The target is a PIN domain-containing protein from Bacteroidota. The site is a mostly helical surface, where hydrophobic side chains lie among charged and polar ones.

Target sequence: MDRIFVDTDVIIDLLIDRKPFSDQAAIILSLSEYGNFKVYVSALTFANCYYILRKFSSHQKVISKLVQLSQIVEIMNVTKESILYSLHSSFKDFEDSIQHETAKSDTQIKLLITRNIKDYRKSNLSILSPEDYLKSL

The binder is a nanobody, which starts as: QVQLQESGGGLVQPGGSLRLSCAASGSIFSKFLMGWYRQAPGKQRELVAAISPRGTIYYADSVKGRFTISRDNAKNTVYLQMNSLKPEDTAVYYCTATSFALLERYWGQGTQVTVSS

Residues are numbered sequentially along each chain, not by an antibody scheme. All structures, and all verdicts on whether a substitution helps or hurts binding, are computed rather than measured. Each mutant is made from and compared with the reference, the best design so far.

What does S52V/F100L/R105Q do to the starting nanobody? It is predicted to diminish binding sharply, and the mutant cannot be placed reliably. In the reference, CDR2's Ser52 hydrogen-bonds to target Asp23, while in CDR3 Phe100 nestles among target Leu14, Ala26, Leu29 and Ile72, and Arg105 forms a salt bridge with target Glu33. Disturbing any of these could be responsible.

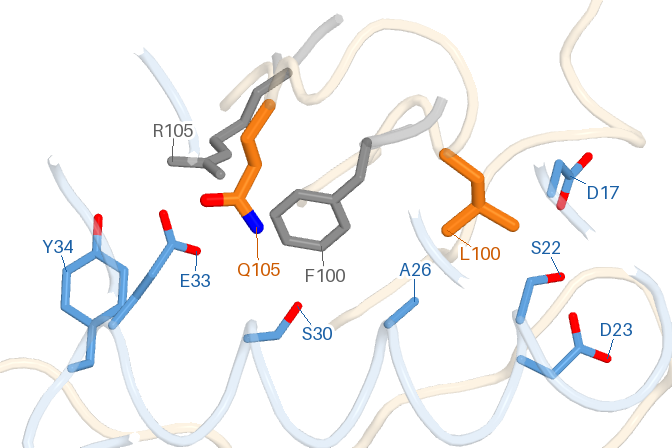
F100L/R105Q laid onto the reference pose near target Ala26 and Glu33, with old side chains gray, new ones orange and target residues blue. Dashes in these pictures mark polar contacts in a single prediction; the text goes by what most predictions agree on, which may be fewer bonds.

How about Y58T/F100Y/R105N? This is expected to be a much weaker binder, with no dependable pose. It removes the Arg105 charge and the CDR2 ring that covers target Ile27, Leu31 and Leu137, so the effect of the new Tyr100 cannot be separated out.

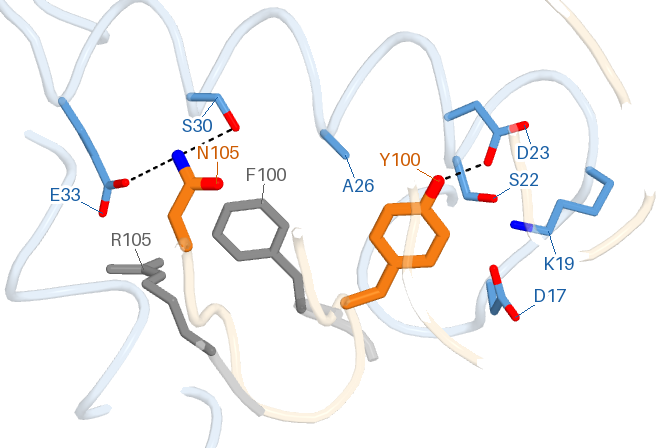
F100Y/R105N near target Ala26, Ser30 and Glu33.

What happens with S52N alone? Predicted binding falls steeply, and no trustworthy pose emerges. The small serine may fit against target Asp23 in a way that the longer asparagine cannot, although both can form hydrogen bonds.

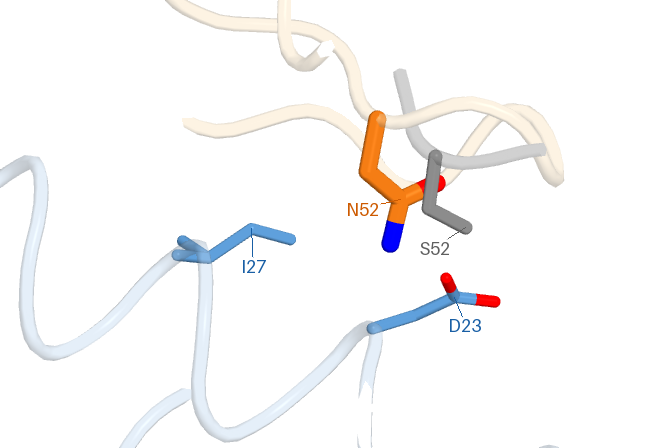
S52N beside target Asp23 and Ile27.

And S99F, in CDR3? It is predicted to diminish binding greatly. Neither side chain makes a lasting target contact, but binder Tyr58, Phe100 and Leu103 lose touch with target Ile27, Ile72 and Ser64, respectively. In this setting, the added bulk may shift how the nanobody sits.

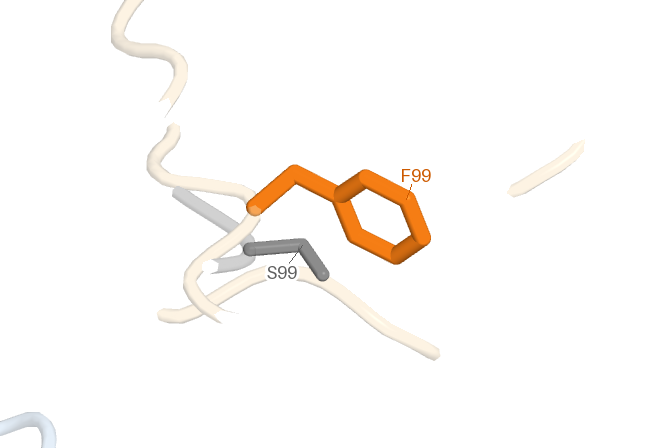
S99F, with no target residue close enough to draw.

How does L33I/F100V fare? A far weaker binder is expected, and its placement is uncertain. In the reference, CDR1's Leu33 rests on target Ala26 and Ile27, adjoining the patch under Phe100. Both replacements remain hydrophobic, which suggests that shape and reach matter too.

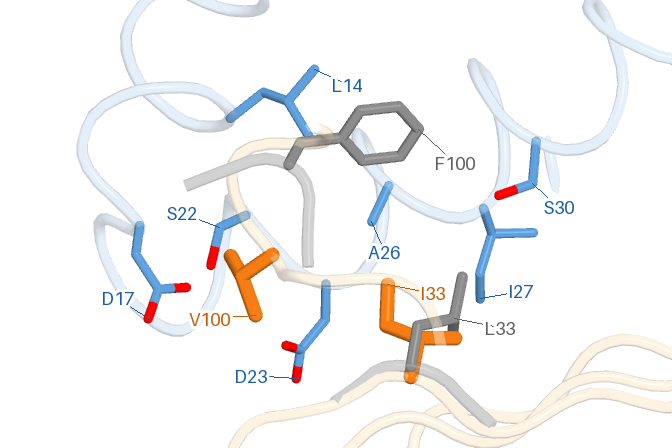
L33I/F100V laid onto the reference pose near target Leu14, Ala26 and Ile27.

What about L33S by itself? Computed binding drops heavily. The nanobody adopts a different pose, in which Ser33 hydrogen-bonds to target Tyr34 instead of lying against Ala26 and Ile27. Leucine probably helps hold the original arrangement in place.

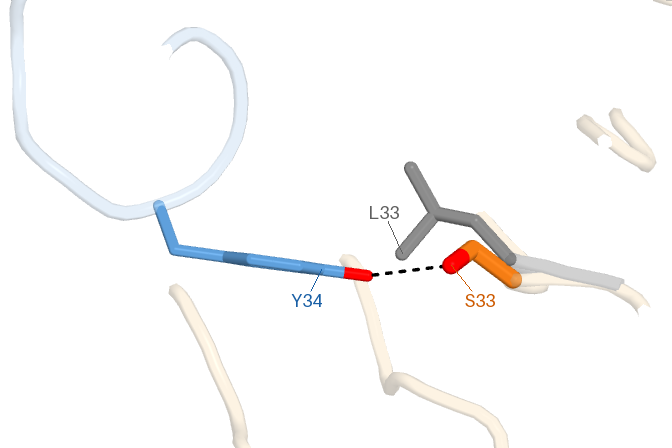
L33S near target Tyr34, with the old binder laid onto the new pose.

Where does S52N/P53N/R105L lead? It is predicted to diminish binding severely, leaving no credible pose. Binder Pro53 only grazes target Asp23 in the reference, but S52N is already costly alone, and leucine cannot replace arginine's salt bridge to target Glu33.

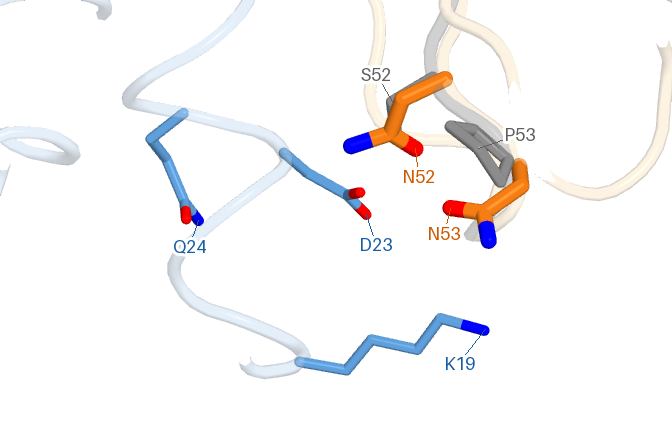
S52N/P53N laid onto the reference pose near target Lys19, Asp23 and Gln24.

What comes of T56E/L102E/L103M? It is predicted to boost binding and becomes the reference. In CDR2, Glu56 keeps threonine's contact with target Ile27 and also reaches Gln24. In CDR3, the flexible Met103 trades target Ser64 for the hydrophobic Leu69 while staying against Lys65 and Gln68. Binder position 102 has no stable contact before or after, and no single substitution can take the credit.

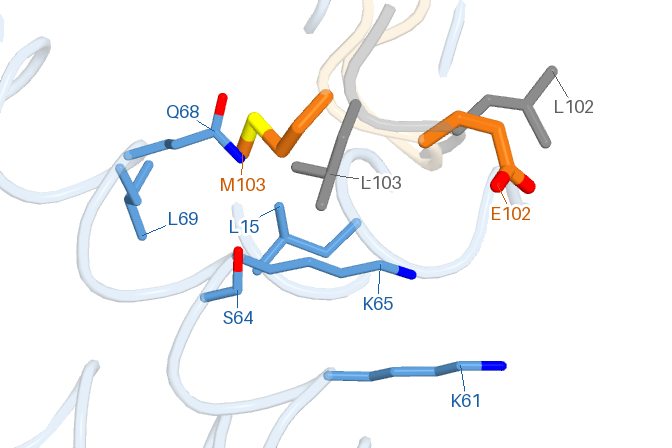
L102E/L103M near target Lys61, Lys65, Gln68 and Leu69.

What does S99F/F100Y do on this background? The mutant is expected to be a stronger binder, and both substitutions carry forward. Tyr100 keeps phenylalanine's hydrophobic contacts and adds hydrogen bonds to target Glu33 and the backbone of Ser30. Phe99 now leans on target Asp17.

Elsewhere, binder Glu102 gains a salt bridge to target Lys65, and binder Glu56 and Tyr37 hydrogen-bond to target Gln24 and Ser30, respectively, though some packing is lost. Both substitutions appear in earlier losing mutants, so their value seems to depend on the surrounding sequence.

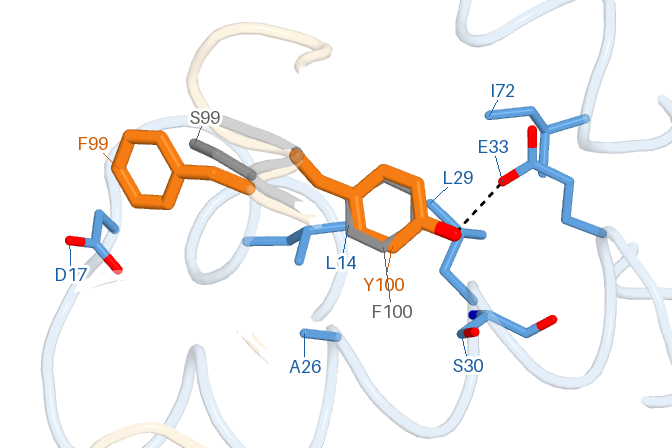
S99F/F100Y with target Leu14, Asp17, Ser30 and Glu33.

How does Y58W compare? It is predicted to boost binding and joins the reference. Tryptophan retains target Ile27, Leu31 and Leu137 and extends to Asn36, so its broader ring probably covers this patch better. The framework contacts also rearrange: binder Arg45 and Leu47 meet target Tyr34 as Trp107 leaves it, and binder Tyr37 loses its hydrogen bond.

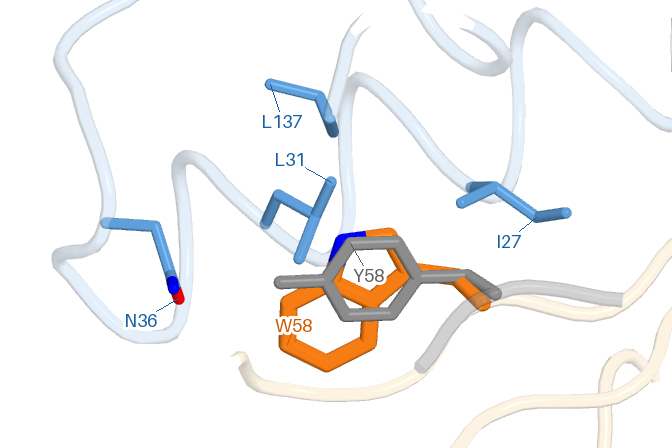
Y58W against target Ile27, Leu31, Asn36 and Leu137.

What is the effect of Y100F/R105A? A much weaker binder is expected. Phe100 keeps the hydrophobic contacts but lacks tyrosine's hydrogen bonds, and Ala105 gives up arginine's links to target Glu33 and Gln68. Both substitutions take a partner from Glu33, a plausible reason for the drop.

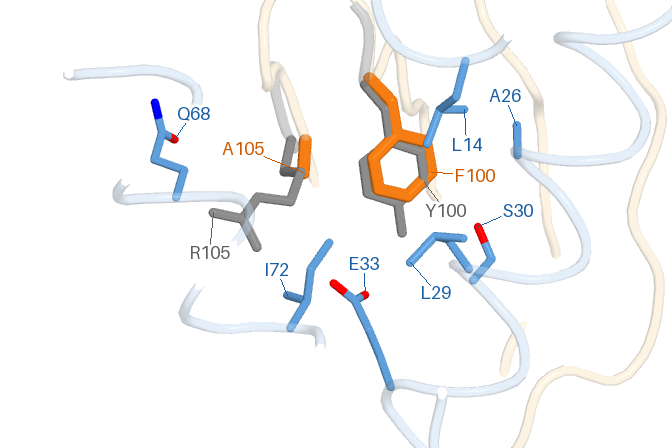
Y100F/R105A near target Ser30, Glu33 and Gln68.

And P53Y/M103A/R105S? Modelled binding diminishes markedly. Binder position 53 switches from target Asp23 to Lys19, Ala103 falls short of target Gln68 and Leu69, and Ser105 holds nothing steadily. The shortened CDR3 side chains are likely contributors, though the lost proline may matter too.

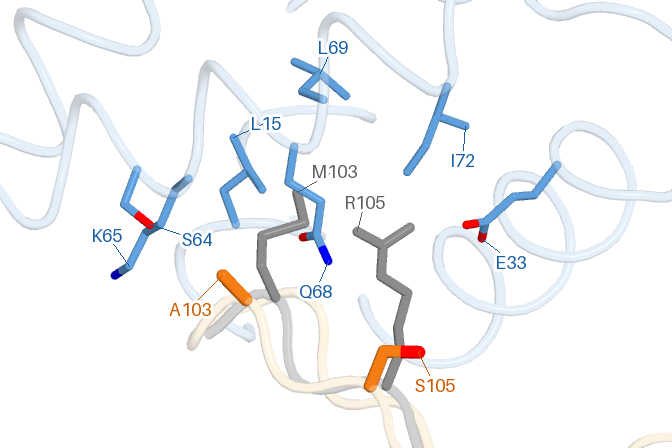
M103A/R105S near target Glu33, Lys65, Gln68 and Leu69.

What does A101D do? It is predicted to diminish binding. Like alanine, this CDR3 aspartate touches target Leu15 and hydrogen-bonds through its backbone to Lys65. It also meets target Asp17, so repulsion between like charges may outweigh the added contact.

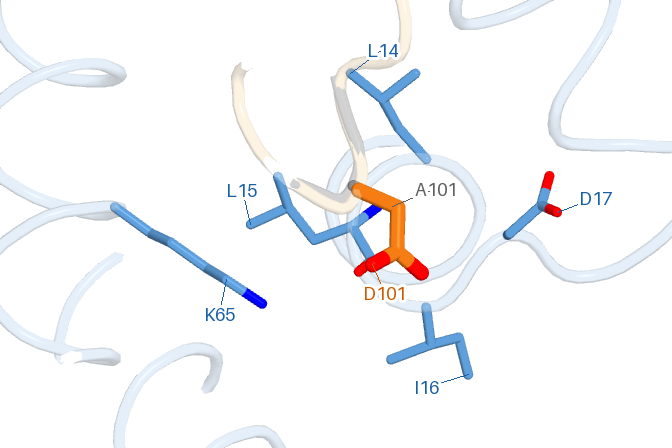
A101D beside target Leu15, Asp17 and Lys65.

How does A101S/E102L/R105K turn out? It is expected to be a far weaker binder. Ser101 gains a hydrogen bond to the backbone of target Leu15, but Leu102 forfeits the salt bridges that glutamate now makes with target Lys61 and Lys65. Lys105 still pairs with target Glu33 yet loses Gln68. The lost polar contacts seem to outweigh the new one.

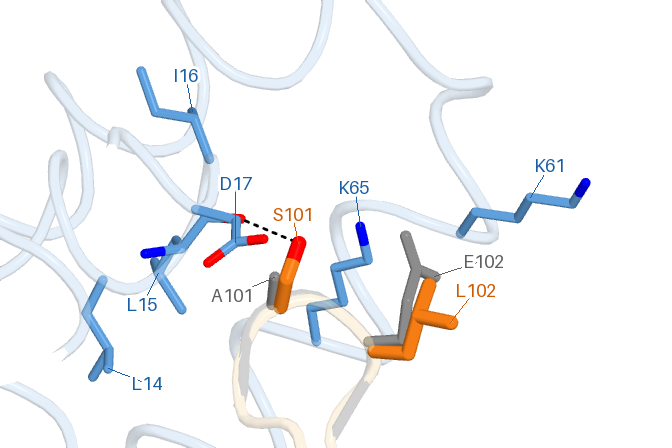
A101S/E102L near target Leu15, Lys61 and Lys65.

What about L33R/P53G? A large loss of binding is predicted. Arg33 only brushes target Ser30, abandoning Ala26 and Ile27, a nonpolar surface that presumably suits a charge poorly. Gly53 loses target Asp23, and the hydrogen bonds to it from binder Ser52 and Arg54 also go, perhaps because glycine loosens CDR2.

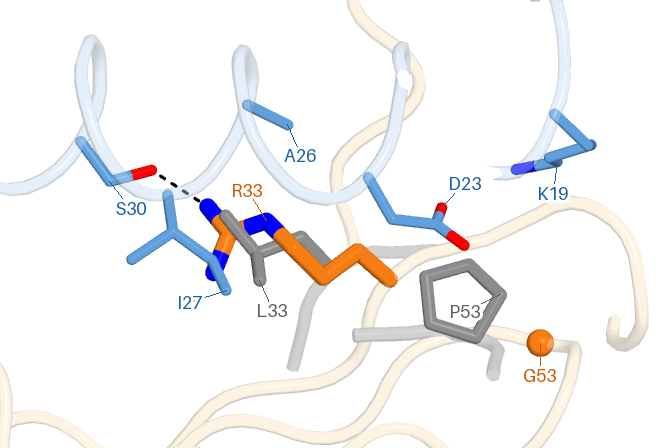
L33R/P53G near target Asp23, Ala26, Ile27 and Ser30.

What follows from S52A/Y100M? It is predicted to diminish binding substantially. Ala52 still touches target Asp23 but has no hydroxyl to bond with it. Of tyrosine's target partners, Met100 keeps only Leu14, suggesting that a flexible chain is a poor stand-in for the ring.

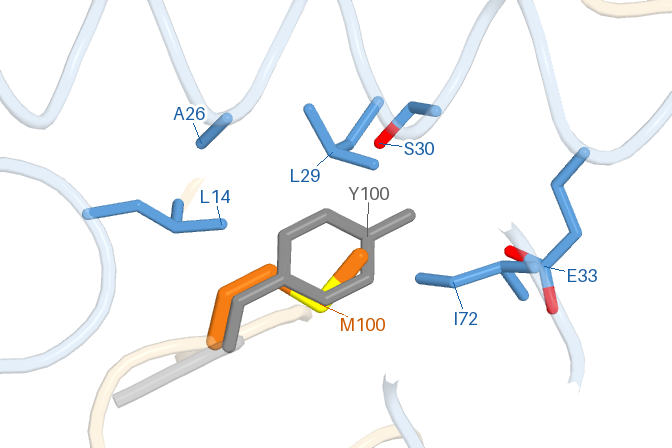
Y100M with target Leu14, Ala26, Leu29 and Glu33.

How does W58V/R105D do? It is expected to be a much weaker binder and cannot be positioned with confidence. Valine is probably too small for the patch that tryptophan covers, and in the reference pose Asp105 would bring a negative charge toward target Glu33.

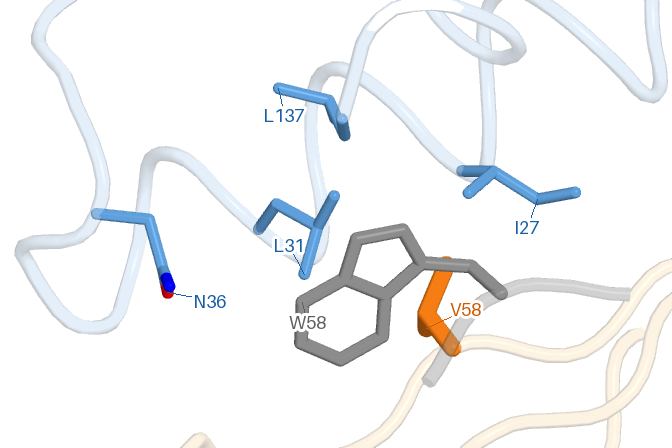
W58V near target Ile27, Leu31, Asn36 and Leu137.

The best design overall carries T56E/Y58W/S99F/F100Y/L102E/L103M. Its interface is modelled with confidence, and it is expected to be a much stronger binder than the start.

Final sequence: QVQLQESGGGLVQPGGSLRLSCAASGSIFSKFLMGWYRQAPGKQRELVAAISPRGEIWYADSVKGRFTISRDNAKNTVYLQMNSLKPEDTAVYYCTATFYAEMERYWGQGTQVTVSS

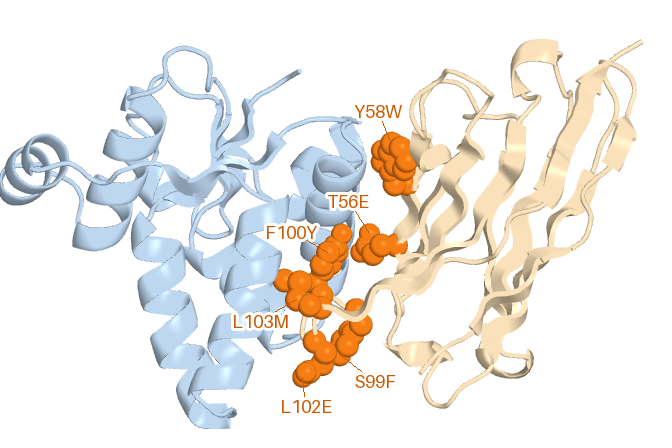
The final complex, with the target pale blue, the binder pale orange and side chains that differ from the start as orange spheres.

Against this target, the predictions favor aromatic rings on the hydrophobic patches. Binder Tyr100 sits among target Leu14, Ala26, Leu29 and Ile72 while bonding to Ser30 and Glu33, and binder Trp58 covers target Ile27, Leu31 and Leu137. The binder's Leu33 and Met103 extend the nonpolar contact, its framework gathers around target Tyr34, and its Phe99 is supported only alongside the other retained substitutions.

Around these, the predictions favor matched polar partners on the binder: a small Ser52 for target Asp23, Glu56 for target Gln24, Glu102 for target Lys61 and Lys65, and Arg105 for target Glu33 and Gln68. Single substitutions argue against serine at binder position 33, asparagine at 52 and aspartate at 101. Combined ones also caution, less directly, against losing the rings at 58 and 100, replacing Pro53, or giving up Glu102 or Arg105.